# Reshaping a nanobody interface against HypA

The target is the hydrogenase maturation factor HypA.

Target sequence: MHEASIVTELLRIASDECSKNGYTKIDSIKVIVGRATGVMTDALLFAFNVLKEDTLAKEANLIIEEIPVRGVCKDCGKEFESNENYLIFECPSCGSFSVNIISGKELNITEMEVSQ

Starting nanobody, numbered sequentially rather than by an antibody scheme: QVQLQESGGGLVQAGGSLRLSCTTSGFTVILVVLSWFRQAPGEEREFVGAIITSDGSTYYADSVKGRFTISRDNAKNTFYLQMNSLKTEDTAVYYCAASVLELDDLSDEDLYDLWGQGTQVTVSS

Computed backbone of the complex, before any changes:
Amino acid sequence: MHEASIVTELLRIASDECSKNGYTKIDSIKVIVGRATGVMTDALLFAFNVLKEDTLAKEANLIIEEIPVRGVCKDCGKEFESNENYLIFECPSCGSFSVNIISGKELNITEMEVSQ
Amino acid sequence: QVQLQESGGGLVQAGGSLRLSCTTSGFTVILVVLSWFRQAPGEEREFVGAIITSDGSTYYADSVKGRFTISRDNAKNTFYLQMNSLKTEDTAVYYCAASVLELDDLSDEDLYDLWGQGTQVTVSS
Repeated sequence: MHEASIVTELLRIASDECSKNGYTKIDSIKVIVGRATGVMTDALLFAFNVLKEDTLAKEANLIIEEIPVRGVCKDCGKEFESNENYLIFECPSCGSFSVNIISGKELNITEMEVSQ
Repeated sequence: QVQLQESGGGLVQAGGSLRLSCTTSGFTVILVVLSWFRQAPGEEREFVGAIITSDGSTYYADSVKGRFTISRDNAKNTFYLQMNSLKTEDTAVYYCAASVLELDDLSDEDLYDLWGQGTQVTVSS
């Protein structure tokens, strides 16, 4: 499950940052997830709740903010927005698959709450 | 905002060794694939190798297999290309690249979201 791979790296980054700043417990992690990544947010949350148990984040909540896809068609030049969670995008105006994704590829930790 | 920065390039004699580093700044981006590419003068950029962050699996182009090794130091947010038994054919600008997604084709440069600026490696005979 590639969401489990994402969570493994997320927990490593969060734990390293928490420890580097002298804290011993992560209380929450907020991530932004672009829909163009194809990440299934319910699968991400499930993987997080399983994998966090042996980490500094074992009592933490994962807060996910989803970012919609915005793209520009290379054939007709029109900009579009999509809430679909597909890895392959079709221009809604002309049907082209030749599109440039300008927003919706985010996969970032944006906030952490930590404590002693 | 994440940036990739290569270092460690330089001049080395054939048969020698060199270690390149790629440091990621901006701790917040979750990177799934970390890769090295290279471009010799007048040639297309070519895949050298990759490491998968979740399990440490490594993959190499046939031309470098057995001579080059990719490794990662998570504590320093750095990954490395150890180049041994260097040949004059290895002369190129070396780039690190990264993706937030698992890739079906690690060698397809168009699938990578993040790129470094490149570092020159010159192998003299």

All structures and binding effects described here are computed, not measured.

## Round 1: Val100 to Pro

Val100, in the nanobody's CDR3, rests against target Leu107. Replacing it with proline is predicted to be beneficial, and the variant becomes the incumbent. Proline keeps that contact, while binder Val32 gains one with target Ser5. The benefit may come from how the loop sits, with β-branched valine suiting its backbone less well.

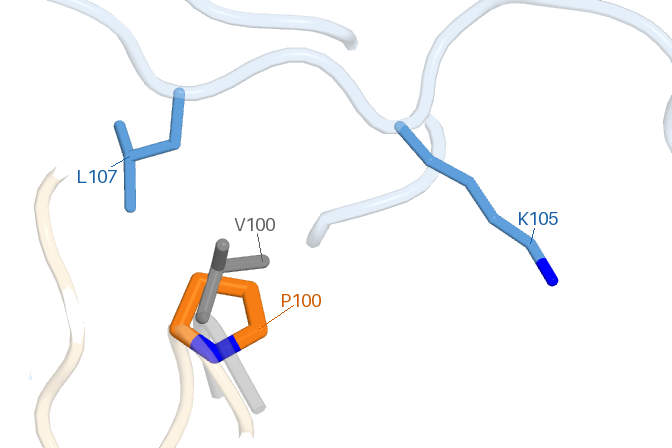
Val100 to Pro beside target Lys105 and Leu107, with the old side chain gray, the new one orange and target residues blue. Each close-up shows one of several predicted models, with close polar atoms joined by dashes; the description keeps to bonds found in a majority of the models.

## Round 2: Ser54 to Thr

Ser54 in CDR2 lies against Ser5 and Thr8 on HypA's N-terminal helix. With threonine, the predicted effect is strongly negative, so serine stays. No reliable pose emerges. The added methyl may be awkward in this design, but there are no contacts to confirm that.

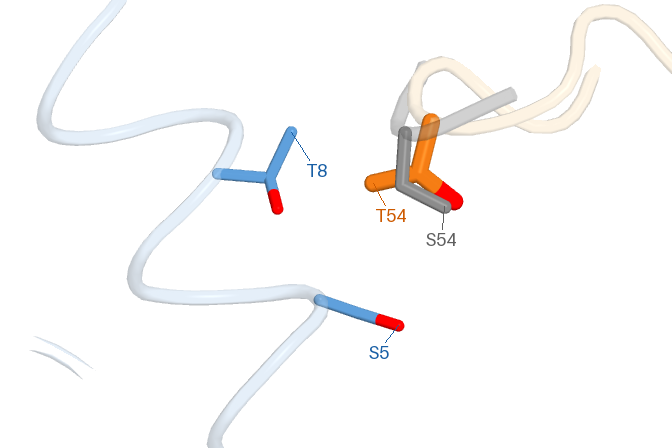
Ser54 to Thr, with target Ser5 and Thr8.

## Round 3: Phe27 to Met

Phe27 in CDR1 only grazes target Ile13 and Glu17. Methionine is predicted to be neutral and is not kept. It settles against Glu17 while small contacts shift elsewhere, which suggests that closer hydrophobic packing here is worth little.

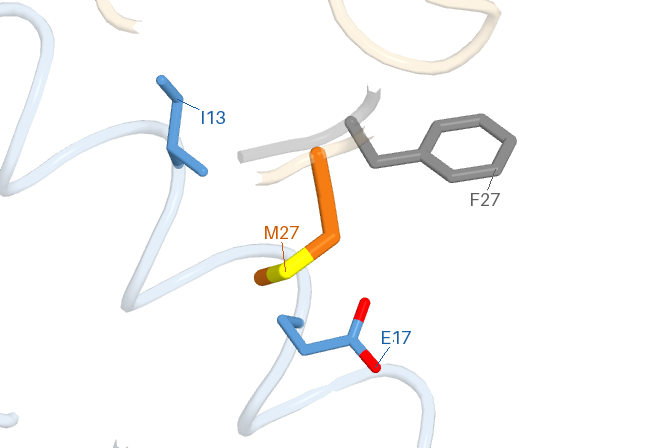
Phe27 to Met near target Ile13 and Glu17.

## Round 4: Thr53 to Val

Thr53 in CDR2 leans on target Glu9. Valine is predicted to impair binding, and the incumbent stands. The Glu9 contact survives, but binder Val32 leaves target Ser5 and binder Ser54 leaves target Thr8. Since threonine and valine have nearly the same shape, the hydroxyl probably matters beside this acidic residue.

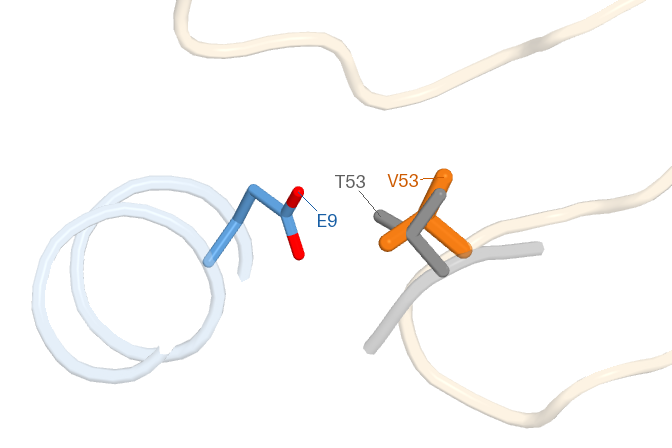
Thr53 to Val next to target Glu9.

## Round 5: Leu31 to Ile

Leu31 in CDR1 makes only glancing contact with target Glu9. Isoleucine is predicted to improve binding and is carried forward. It touches Glu9 just as lightly, while binder Ile30 loses its backbone hydrogen bond to target Leu107 and binder Leu101 leaves target His2. The contacts do not explain the gain.

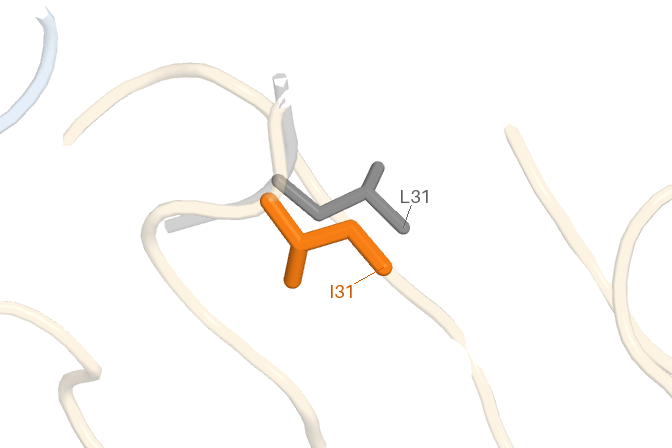
Leu31 to Ile, with no target residue near enough to draw.

## Round 6: Pro100 to Val

Pro100, which sits against target Leu107, reverts to valine. The replacement is predicted to be strongly deleterious, so proline remains. Valine still meets Leu107, and binder Ile30 regains its backbone bond, but binder Val32 and Glu102 lose their packing against target Ser5, as does binder Phe27 against target Ile13. As in round 1, position 100 seems to influence how other residues meet the helix.

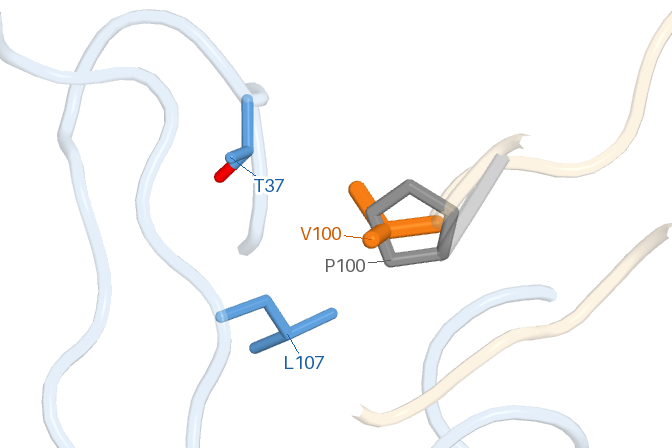
Pro100 to Val, with target Thr37 and Leu107.

## Round 7: Ser54 to Arg

Arginine replaces Ser54, which still contacts target Ser5 and Thr8. The predicted effect is negative, and the variant is dropped. Arginine merely brushes target Met1, Ser5 and Thr8, and binder Phe27 loses target Ile13. A long, charged side chain probably cannot nestle against the helix as serine does.

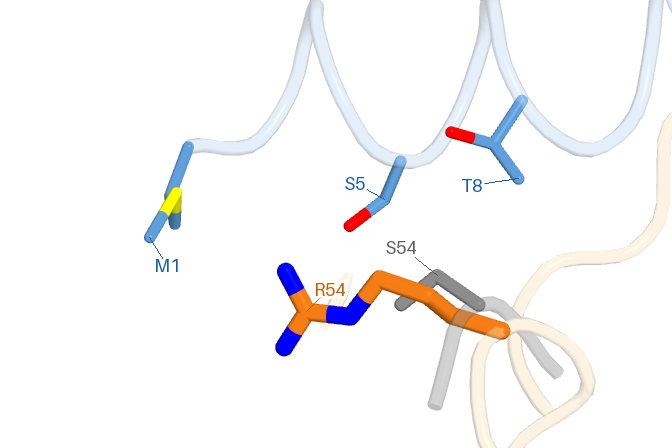
Ser54 to Arg alongside target Met1, Ser5 and Thr8.

## Round 8: Ile31 to Arg

Ile31 lies just within reach of target Glu9. Arginine here is predicted to impair binding severely, leaving the incumbent in place. Although one might expect a salt bridge, the variant cannot be placed on HypA with confidence. Its charge or bulk may disturb CDR1.

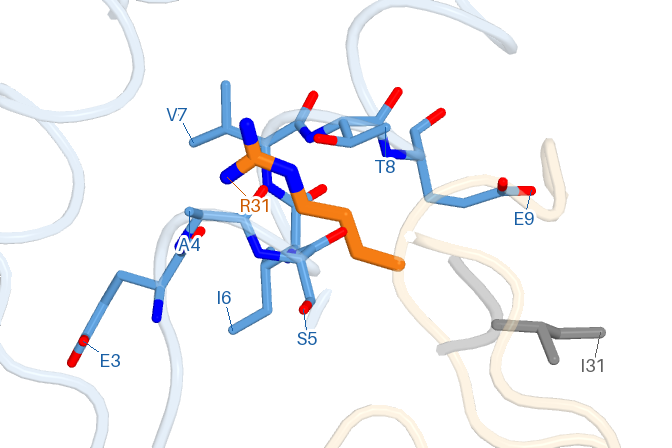
Ile31 to Arg, laid onto the earlier design's pose, with target residues Glu3 through Glu9.

## Round 9: Thr28 to Trp

Thr28 in CDR1 touches target Ile109, and their backbones share a hydrogen bond. Tryptophan is predicted to be beneficial and joins the incumbent. It keeps the bond and spreads across HypA's helix residues Ile13 and Glu17 and strand residues Ile109, Thr110, Glu111 and Met112. Binder Ile30 recovers its backbone bond to target Leu107, while binder Phe27 loses its helix contacts. The broad indole likely helps by covering surface between helix and strand that threonine cannot reach.

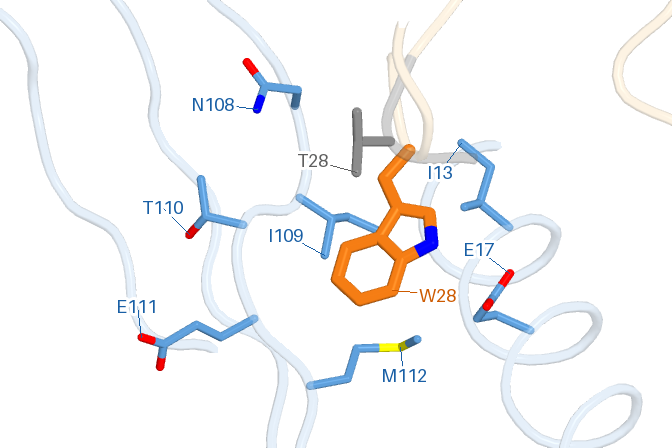
Thr28 to Trp, with target Ile13, Glu17 and Asn108 through Met112.

## Round 10: Ile30 to Arg

Ile30 in CDR1 sits among target Ile6, Glu9, Leu10, Leu107 and Asn108, its backbone bonded to Leu107. For arginine the predicted effect is strongly negative, and isoleucine stays. No dependable binding mode is found. Burying a charge in this largely hydrophobic pocket would probably cost more than Glu9 could repay.

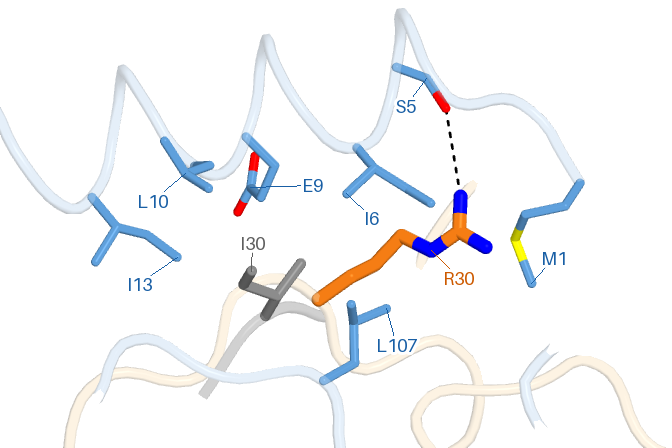
Ile30 to Arg among target residues including Ile6, Glu9, Leu10 and Leu107.

## Round 11: Ser54 to Thr

Ser54, against target Ser5 and Thr8, again becomes threonine, now in a binder carrying Ile31 and Trp28. This time the replacement is predicted to be neutral, and serine is retained. Threonine holds both contacts, though binder Val32 loses target Ile6 and binder Leu101 loses target Thr37. Perhaps a better anchored CDR1 makes the methyl tolerable where it was not in round 2.

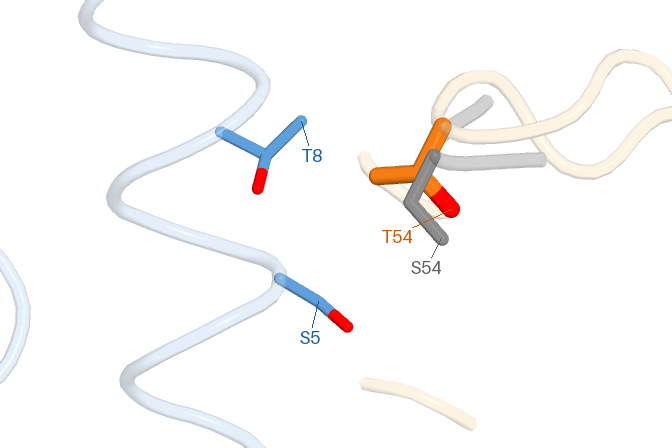
Ser54 to Thr beside target Ser5 and Thr8.

## Round 12: Ile30 to Leu

Ile30, lodged between HypA's helix and the strand at Leu107, is exchanged for its isomer. Leucine is predicted to be deleterious and is set aside. It keeps target Glu9, Leu10, Leu107 and Asn108 but loses Ile6 and the backbone bond to Leu107. The pocket appears to select for branching pattern as well as hydrophobicity.

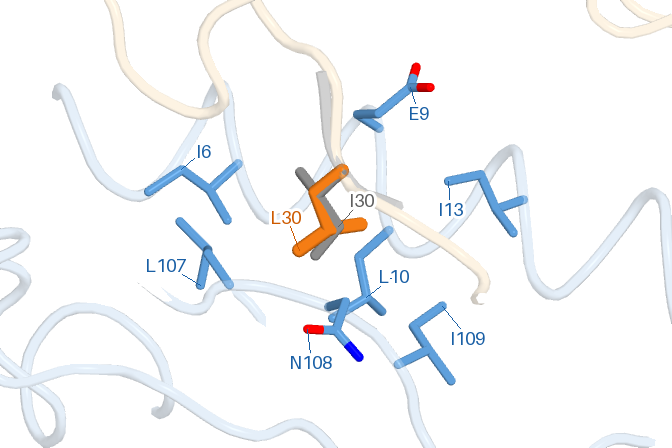
Ile30 to Leu, with target Ile6, Glu9, Leu10, Ile13 and Leu107 through Ile109.

## Round 13: Trp28 to Pro

Trp28 spans HypA's helix and strand and pairs with the backbone of target Ile109. Proline is predicted to impair binding greatly, so tryptophan remains. The small ring only skims target Ile13 and Glu17, and the backbone bonds from binder positions 28 and 30 both disappear. Proline has no amide hydrogen to donate, so it probably breaks the strand pairing as well as giving up the indole's packing.

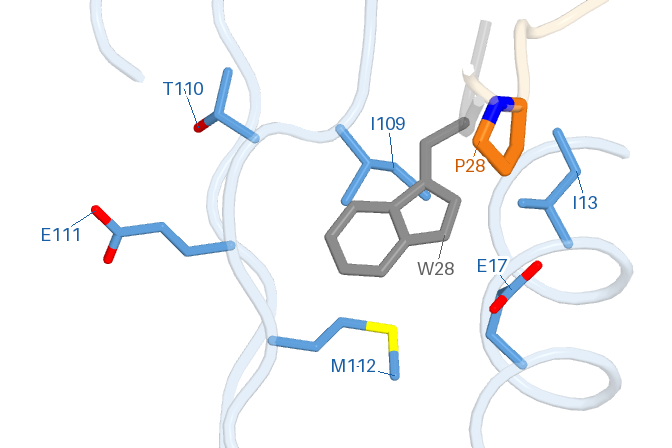
Trp28 to Pro, with target Ile13, Glu17 and Ile109 through Met112.

## Round 14: Phe27 to Gln

With Trp28 beside it, Phe27 has no persistent contact with HypA. The predicted effect of glutamine is positive, making this the new incumbent. Gln27 lightly touches target Glu17 and Ile109, binder Asn74 gains contact with target Arg12, and binder Leu101 leaves target Thr37. A polar residue may suit this rim, although such small changes do not clearly explain the benefit.

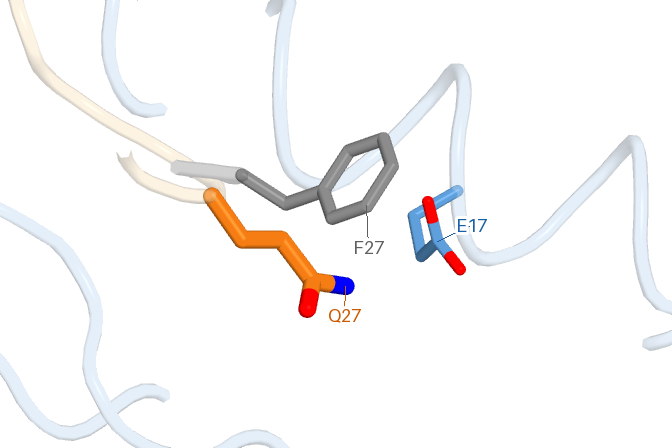
Phe27 to Gln near target Glu17.

## Round 15: Pro100 to Trp

Tryptophan takes the place of Pro100, whose partner is still target Leu107. It is predicted to be neutral, and proline is kept. The indole adds target Thr37 and Lys105 to that contact, but the salt bridge from binder Asp113 to Lys105 is lost. The gain and loss may cancel.

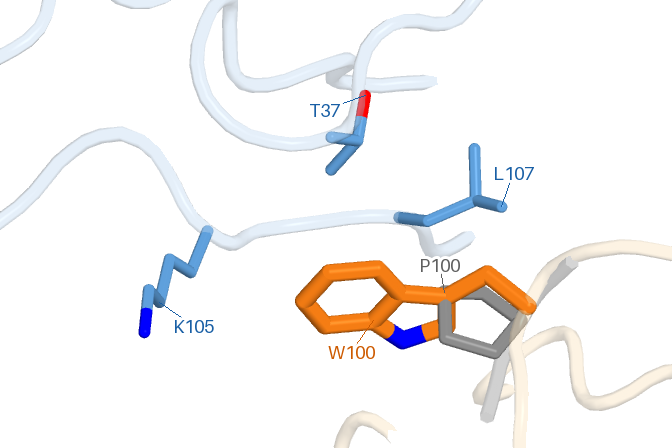
Pro100 to Trp, with target Thr37, Lys105 and Leu107.

## Round 16: Ile31 to Met

Ile31, still in marginal contact with target Glu9, becomes methionine. Predicted binding is essentially unchanged, and the incumbent stands. Methionine touches Glu9 no more firmly, consistent with a position that contributes little direct packing.

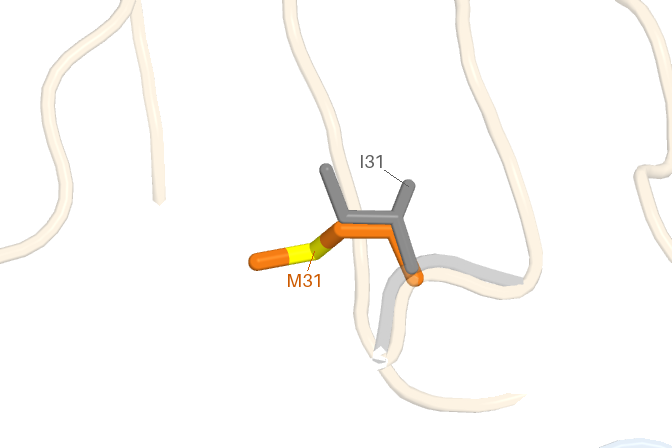
Ile31 to Met, with no target residue close enough to show.

## Round 17: Val32 to Gln

Val32 in CDR1 presses against target Ser5 and Ile6. Glutamine is predicted to impair binding and is not adopted. It retains Ser5 but loses Ile6. Binder Ile30 and Ser54 also lose target Asn108 and Thr8, respectively, and binder Glu102 loses its hydrogen bond to Ser5. A longer, polar side chain likely fits poorly against Ile6 and unsettles its neighbors.

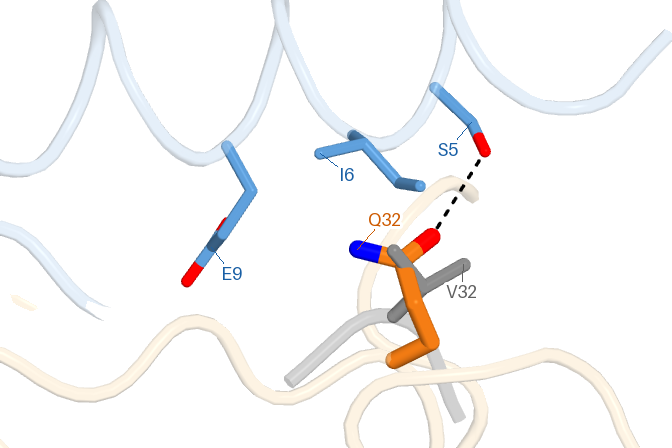
Val32 to Gln, with target Ser5, Ile6 and Glu9.

## The final design and what HypA favors

The best design is the incumbent from round 14, carrying Phe27 to Gln, Thr28 to Trp, Leu31 to Ile and Val100 to Pro. It is predicted to bind far better than the start, with a confidently modelled interface.

Final sequence: QVQLQESGGGLVQAGGSLRLSCTTSGQWVIIVVLSWFRQAPGEEREFVGAIITSDGSTYYADSVKGRFTISRDNAKNTFYLQMNSLKTEDTAVYYCAASPLELDDLSDEDLYDLWGQGTQVTVSS

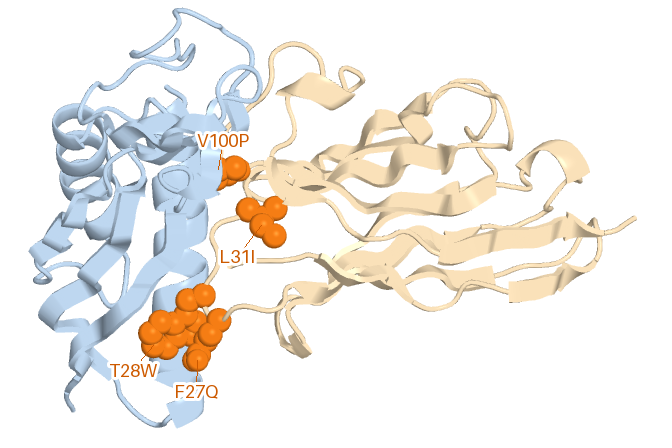
The whole final complex, with HypA pale blue, the nanobody pale orange and side chains that differ from the start as orange spheres.

The predictions favor a binder whose CDR1 pairs with HypA's backbone at Leu107 and Ile109 while filling the space between that strand and the N-terminal helix. This calls for a large aromatic at binder position 28, isoleucine at 30 and a compact hydrophobe at 32. Beside these, glutamine suits 27, and isoleucine or methionine suits 31.

In CDR2, the predictions favor small hydroxyl-bearing residues, Thr53 and Ser54. In CDR3, proline or tryptophan serves at 100. Polar contacts complete the modelled site, though none is tested by direct replacement: binder Arg72 and Asp113 form salt bridges with target Glu9 and Lys105, respectively, and binder Glu102 hydrogen-bonds to target Ser5.

The predictions argue against arginine at binder positions 30, 31 and 54, proline at 28, glutamine at 32 and valine at 100. Even conservative replacements, such as leucine at 30 or valine at 53, are expected to weaken binding, and threonine at 54 is tolerated in one background but not another.